Interviewer: The target is a peptidase A1 domain-containing protein from a Chloroflexota bacterium: MAQYTNGFDSYQVFYYSGPTQFLAVIQVYASGVFNGRIGFYPDAGPVIPNGEIQPTGVKVPAINYPISHFDAVMGILRFEKPLYIFLDTGTGVGFLGTAQPEPVGEQEGK

The starting nanobody, numbered sequentially along its chain, is: QVQLVETGGGLVQPGGSLRLSCTASGFTSGYYYTTWYRQAPGKQRELVAVITSSGDRTNYTDSVRGRFTISRDNTKNMVYLQMNSLKPEDTAVYYCNVEWSPSWGQGTQVTVSS

Designer: All structures and outcomes here come from computed predictions, not from measurements of binding.

Interviewer: What does V50M/E99M do to the nanobody?

Designer: It is predicted to be very harmful. In the parent, V50 in CDR2 rests against target I48, while E99 in CDR3 forms a salt bridge with target R37 and touches F22. The variant cannot be placed reliably on the target. Lost charge pairing or crowding by the longer side chain at 50 could be responsible.

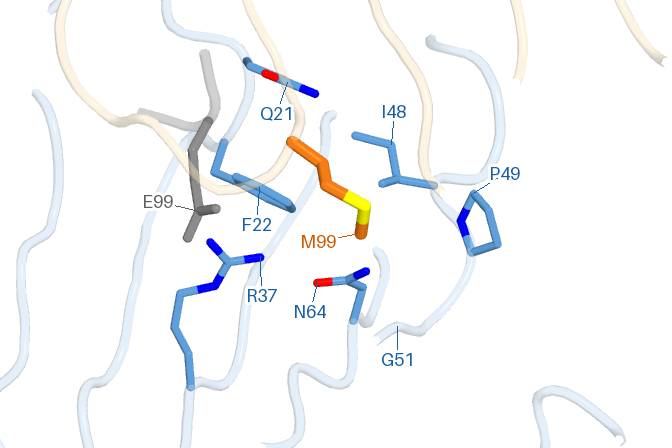
E99M is shown near target Q21, F22 and R37, with the old side chain gray, the new one orange and target residues blue. Only one of the repeated predictions is pictured each time, with dashes for its possible hydrogen bonds; the text counts only contacts that most of the models share.

Interviewer: What about D56E/E99W, again from the starting design?

Designer: That pair is predicted to be harmful. Either acid at CDR2 position 56 only grazes target T89. W99 lies against target F22, V25, R37 and I53, but gives up the salt bridge and a backbone hydrogen bond to Q21. Extra packing seems a poor exchange for those polar interactions.

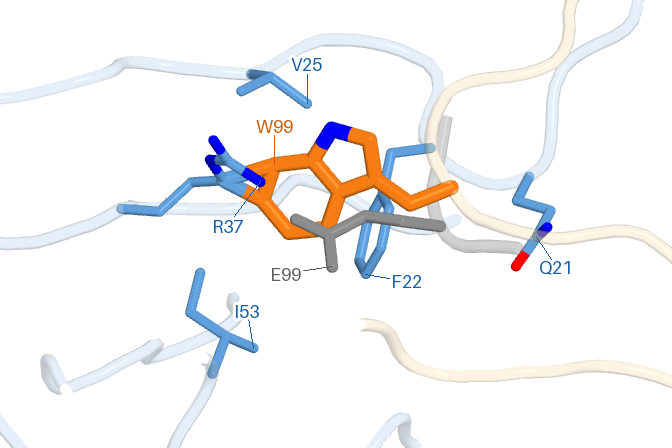
E99W is shown with target F22, V25, R37 and I53.

Interviewer: How does Y33S/R57Y fare?

Designer: The prediction is strongly harmful. Y33 in CDR1 nestles against target I48, P49 and I53 and hydrogen-bonds to the backbone of P49 and G51. R57 in CDR2 bonds to the target backbone at T89 and G90. The variant has no dependable binding geometry, though serine is presumably too small to replace the ring.

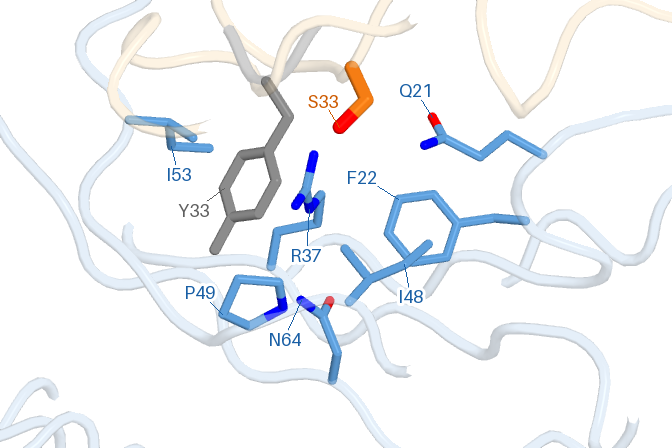
Y33S is shown with target I48, P49 and I53.

Interviewer: And R57H/E99D?

Designer: It too is predicted to be very harmful, with no trustworthy placement. Both side chains get shorter, so histidine may miss the target's T89 and G90, and aspartate may meet target R37 less well. Their effects cannot be separated.

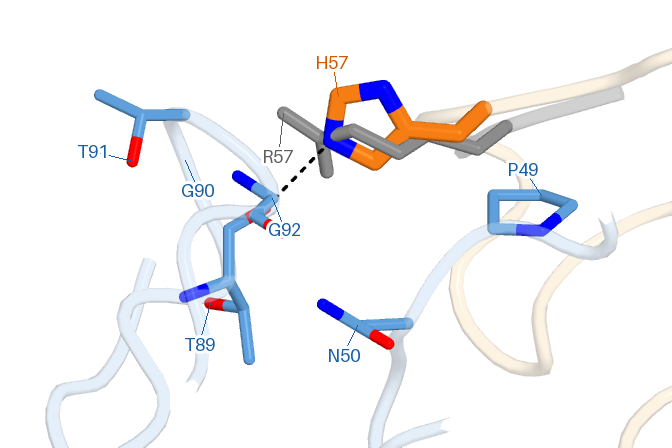
R57H is shown with target P49, T89, G90 and G92.

Interviewer: What happens with W100N/P102T in CDR3?

Designer: This is predicted to be helpful, and it becomes the parent. W100 leans on target Y16 and V25. N100 keeps Y16, contacts target F22 and hydrogen-bonds to its backbone, which may suit this loop better than a bulky ring. Some contacts go, including binder E99's bond to target Q21. Position 102 makes no lasting contact either way, but removing proline could affect CDR3's shape.

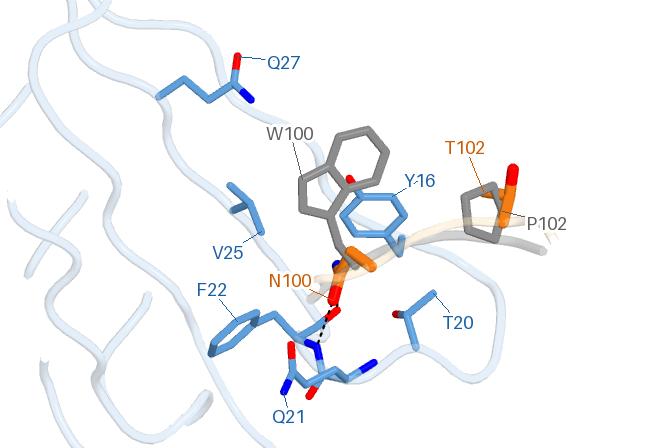
W100N/P102T is shown with target Y16, F22 and V25.

Interviewer: On that parent, what does G30S/Y31F/T34I do in CDR1?

Designer: It is predicted to be harmless but no gain, so the parent stays. F31 keeps tyrosine's packing and backbone hydrogen bond with target Q54, suggesting the hydroxyl is dispensable. Position 30 loses a faint touch on Q54, and neither residue at 34 steadily meets the target.

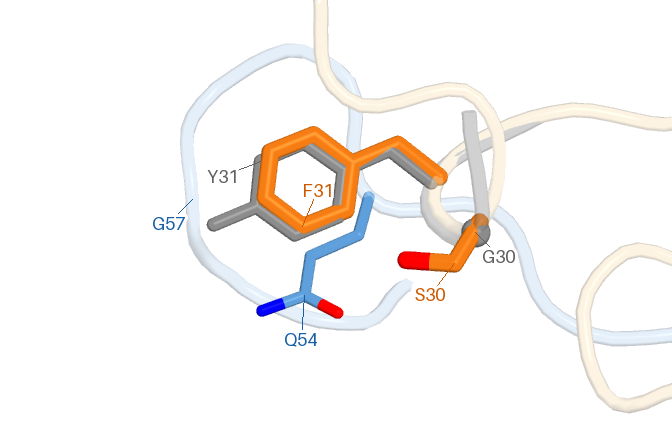
Y31F and G30S are shown with target Q54 and G57.

Interviewer: What about G30S/S53G?

Designer: The predicted effect is harmful. S53 in CDR2 hydrogen-bonds to the backbone of target E52, whereas G53 here only brushes that residue. S30 again leaves target Q54, and binder E99 loses contact with target F22. The missing bond may matter in this combination.

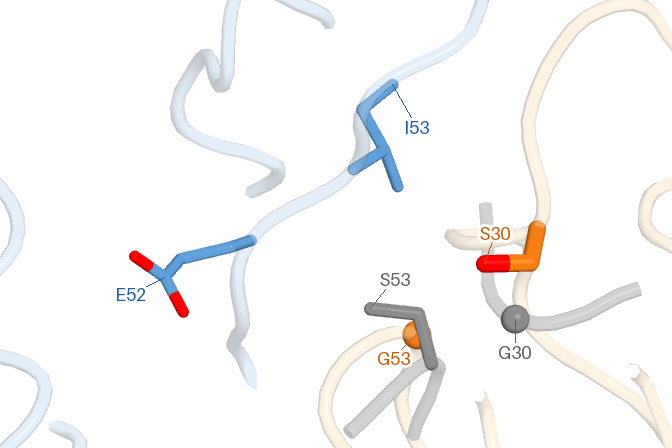
G30S/S53G is shown with target E52 and I53.

Interviewer: How does Y32F/Y33F compare with the parent?

Designer: Removing these CDR1 hydroxyls is predicted to be harmful. F32 still sits against target P55. F33 keeps broad contact around target I48, P49 and I53 but loses the hydrogen bonds to the backbone of P49 and G51. That points to Y33's hydroxyl, although binder E99 also slips off target F22.

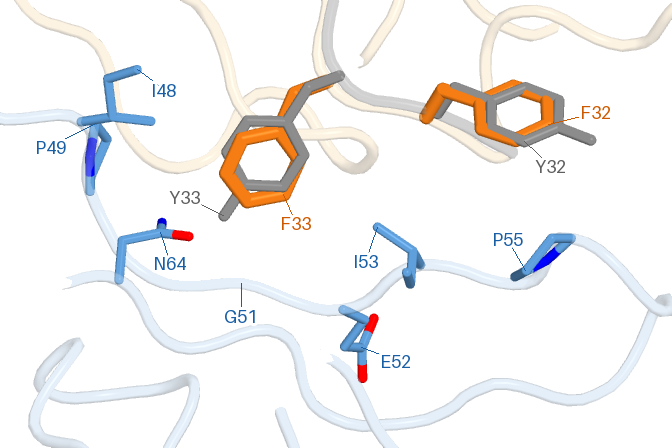
Y32F/Y33F is shown with target P49, G51, I53 and P55.

Interviewer: And Y33R/S53K?

Designer: That variant is predicted to be very harmful and finds no convincing position on the target. Long, positive side chains replace both the ring between target I48 and I53 and the serine bonded to target E52's backbone. They probably fit these close contacts poorly.

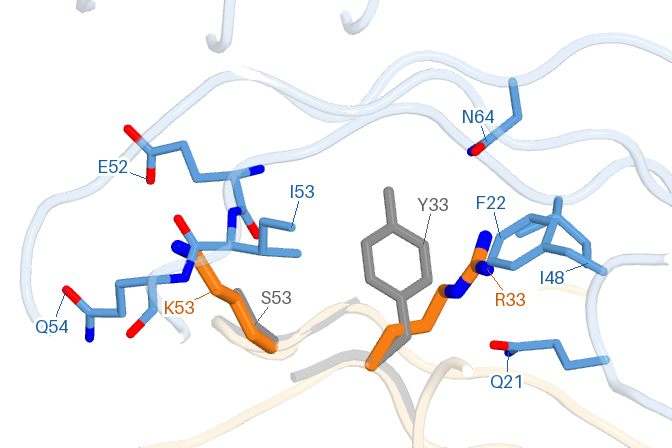
Y33R/S53K, laid onto the parent's pose, is shown with target I48, E52 and I53.

Interviewer: What comes of Y32R/Y33P?

Designer: It comes out as severely harmful in the prediction, again without a reliable complex. The rings that meet target P55, I48 and I53 are gone. Proline cannot supply Y33's hydrogen bonds and may also distort CDR1.

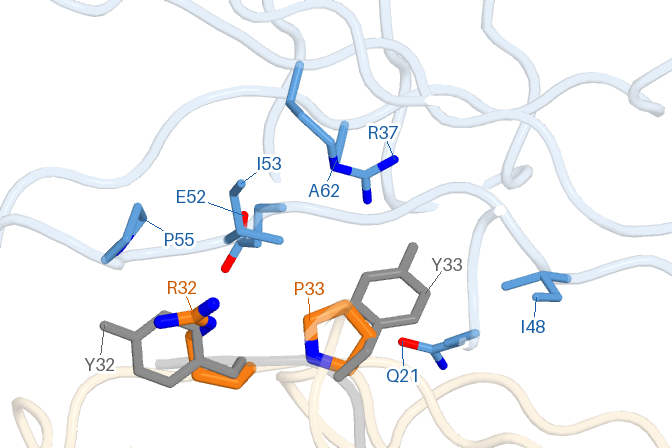
Y32R/Y33P is shown with target I48, I53 and P55.

Interviewer: What does Y31F/T34I/S53G do?

Designer: It is predicted to be helpful and is carried forward. F31 preserves the contacts with target Q54, and I34 has no steady partner. G53 now makes a backbone-to-backbone hydrogen bond with target E52, and binder S54 also bonds to E52. Binder T52 shifts from target P49 to G51, while Y33 reaches target A62.

Glycine may let CDR2 settle closer. Since S53G is predicted to be harmful alongside G30S, any benefit seems to depend on the accompanying CDR1 residues.

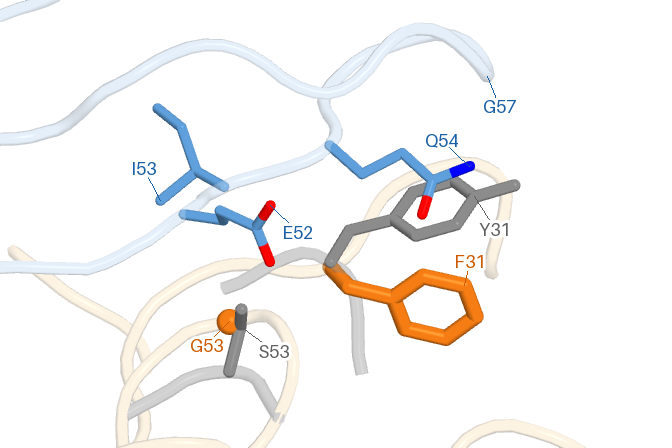
Y31F and S53G are shown with target E52, I53 and Q54.

Interviewer: From this parent, how does Y32H/G53S/R57N fare?

Designer: It is predicted to be very harmful. R57 lies along target P49, T91 and G92 and bonds to the backbone of T89, G90 and T91; the shorter N57 keeps only P49. H32 hardly reaches target P55, and S53 replaces the backbone pairing with target E52 by a side-chain bond. Binder Y33 also loses its packing with target A62 and a hydrogen bond to N64, so the damage looks distributed.

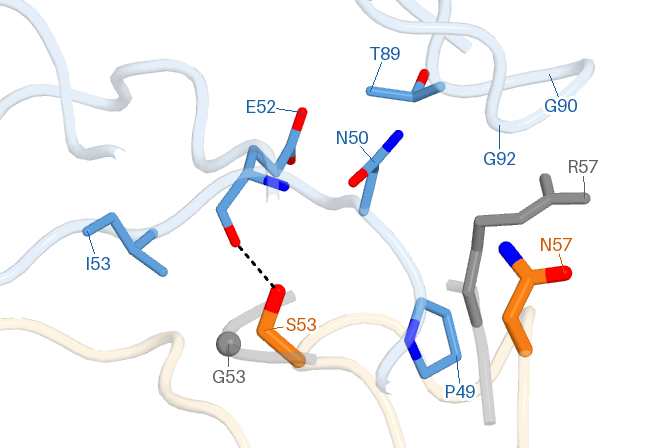
R57N and G53S are shown with target P49, E52, T89 and G90.

Interviewer: What about G30R/D56G?

Designer: The model finds it harmful. R30 loses glycine's light contacts with target Q54 and P55. G56 removes a negative charge near target E52, which might seem attractive, but makes no steady contact, and binder S54 no longer packs against E52. Removing one glycine and adding another may alter both loops.

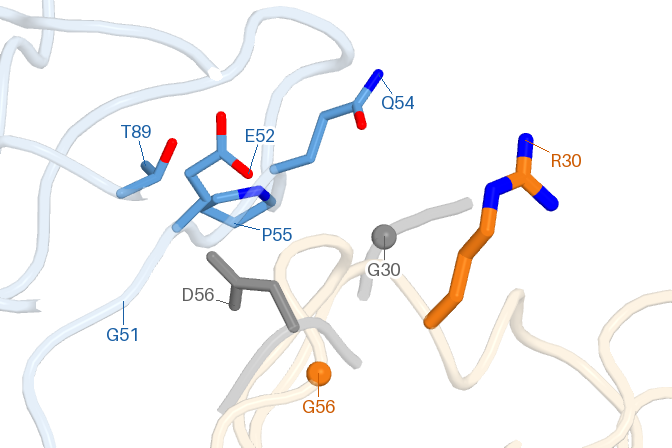
G30R/D56G is shown with target E52, Q54 and P55.

Interviewer: And T35H/E99D?

Designer: This pair is predicted to be strongly harmful. T35 in CDR1 hydrogen-bonds to target Q21, whereas the larger histidine merely rests against it. D99 keeps the salt bridge with target R37 but loses F22. Glutamate's length may matter as well as its charge, though neither substitution is isolated.

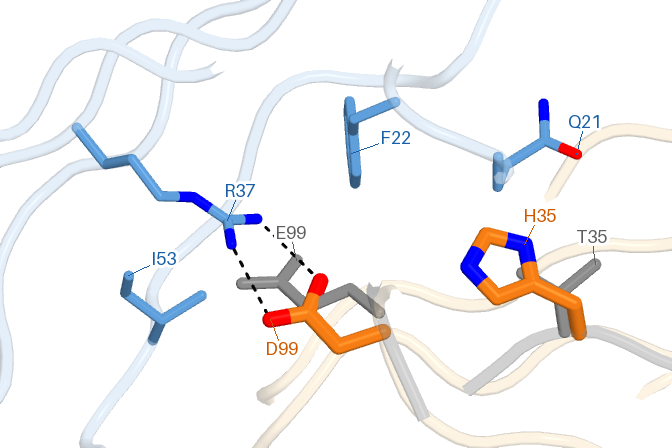
T35H/E99D is shown with target Q21, F22 and R37.

Interviewer: What is the result for S29L/G53S/R57Y?

Designer: It is predicted to be harmful. Y57 partly stands in for arginine, bonding to the target backbone at T89, G90 and G92 but losing T91. L29 gives up faint CDR1 contacts with target Q54 through G57. With serine back at 53, the backbone pairing with target E52 again disappears, as do binder Y33's packing with target A62 and bond to N64. New contacts from binder N100 to target T20 and Q21 apparently do not compensate.

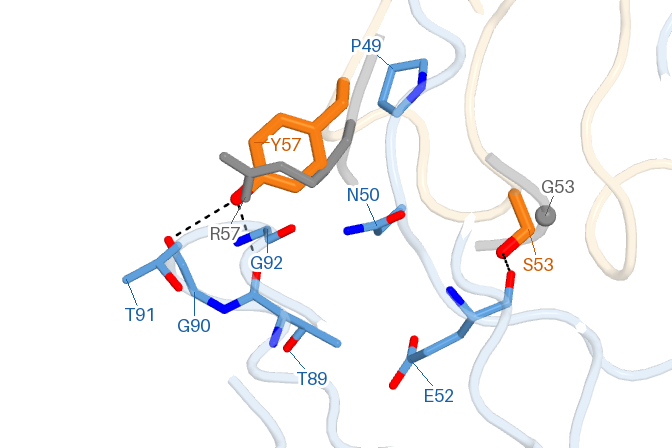
R57Y and G53S are shown with target E52, T89, G90, T91 and G92.

Interviewer: How about G53W/S54R in CDR2?

Designer: The prediction is very harmful, despite new contacts. W53 lies against target E52, Q54 and K59, and R54 trades serine's hydrogen bond to E52 for a salt bridge. However, glycine's backbone pairing is lost, R54 approaches the target's positive K59, and binder Y33 loosens from target A62 and N64. A close backbone fit may be worth more here than added bulk.

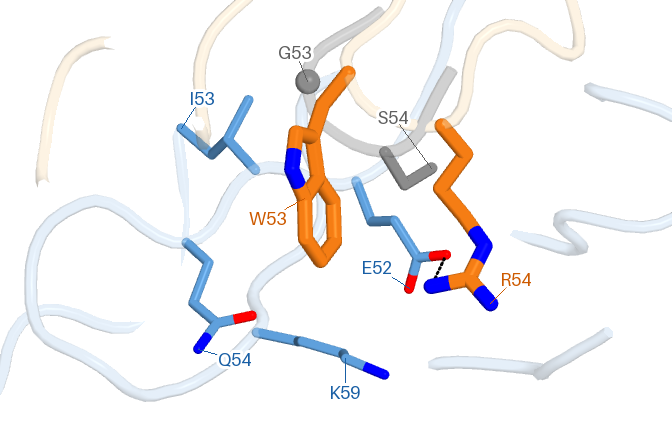
G53W/S54R is shown with target E52, Q54 and K59.

Interviewer: What does Y33L/T52K/E99Q do?

Designer: It is predicted to be very harmful and yields no credible arrangement. Leucine lacks Y33's ring and hydroxyl, lysine adds length and charge where T52 meets target G51, and glutamine cannot form a salt bridge with target R37. Any of these could contribute.

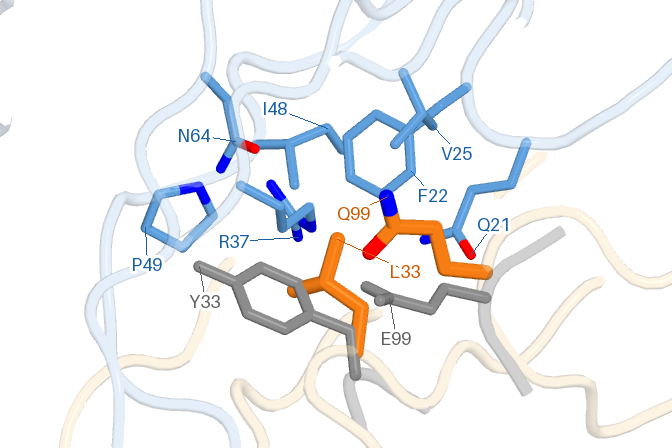
Y33L and E99Q, laid onto the parent's pose, are shown with target F22, R37, I48 and N64.

Interviewer: And S29T/D56E?

Designer: This variant is predicted to be helpful and becomes the parent. T29 skims target Q54 through G57 as serine does. E56 remains near the like-charged target E52, but now hydrogen-bonds to its backbone and contacts G51. The extra reach is a plausible explanation, although T29 may contribute, and E56 makes neither contact in the earlier D56E/E99W variant.

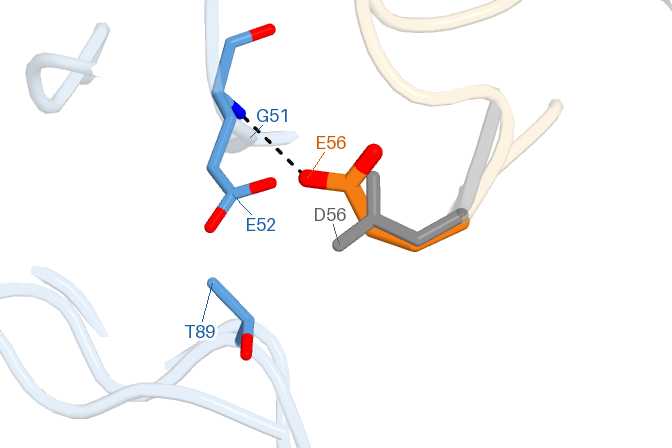
D56E is shown with target G51, E52 and T89.

Interviewer: Which design is best overall?

Designer: The one carrying S29T/Y31F/T34I/S53G/D56E/W100N/P102T. Its interface is confidently modelled and predicted to be far better than the starting one. Its sequence is: QVQLVETGGGLVQPGGSLRLSCTASGFTTGFYYITWYRQAPGKQRELVAVITGSGERTNYTDSVRGRFTISRDNTKNMVYLQMNSLKPEDTAVYYCNVENSTSWGQGTQVTVSS

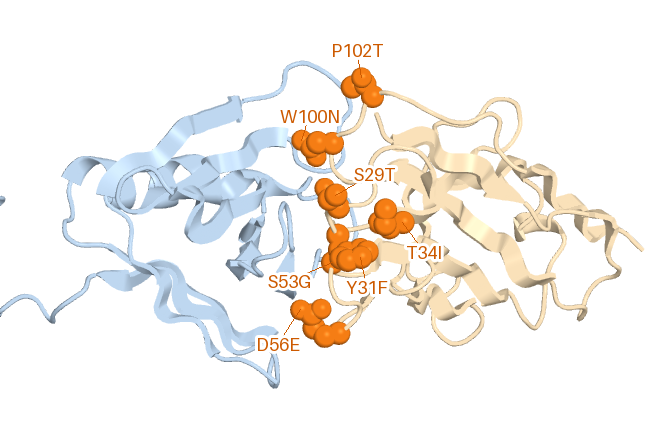
The final complex is shown with the target pale blue, the binder pale orange and side chains that differ from the start as orange spheres.

Interviewer: What does this target want from a binder?

Designer: The predictions favor hydrogen bonds to exposed target backbone, supported by compact packing. At the center, they favor tyrosine at binder position 33, with its ring against target I48, I53 and A62 and its hydroxyl available for bonding. Either phenylalanine or tyrosine at 31 suits target Q54, and binder Y32 covers target P55.

In CDR2, they favor glycine at 53 when F31 and I34 accompany it, a small polar serine at 54 and, alongside T29, glutamate at 56, all gathered around target E52. Arginine at 57 supplies the length and hydrogen-bond donors for the target loop from T89 to G92. Elsewhere, binder T35 bonds to target Q21, E99 pairs with target R37 while touching F22, and N100, introduced with T102, bonds to target F22's backbone.

The predictions disfavor variants that replace Y33, R57 or E99, or put bulky or positive side chains at 53 and 54. Because every variant combines substitutions, these preferences are inferences that may depend on the surrounding loops.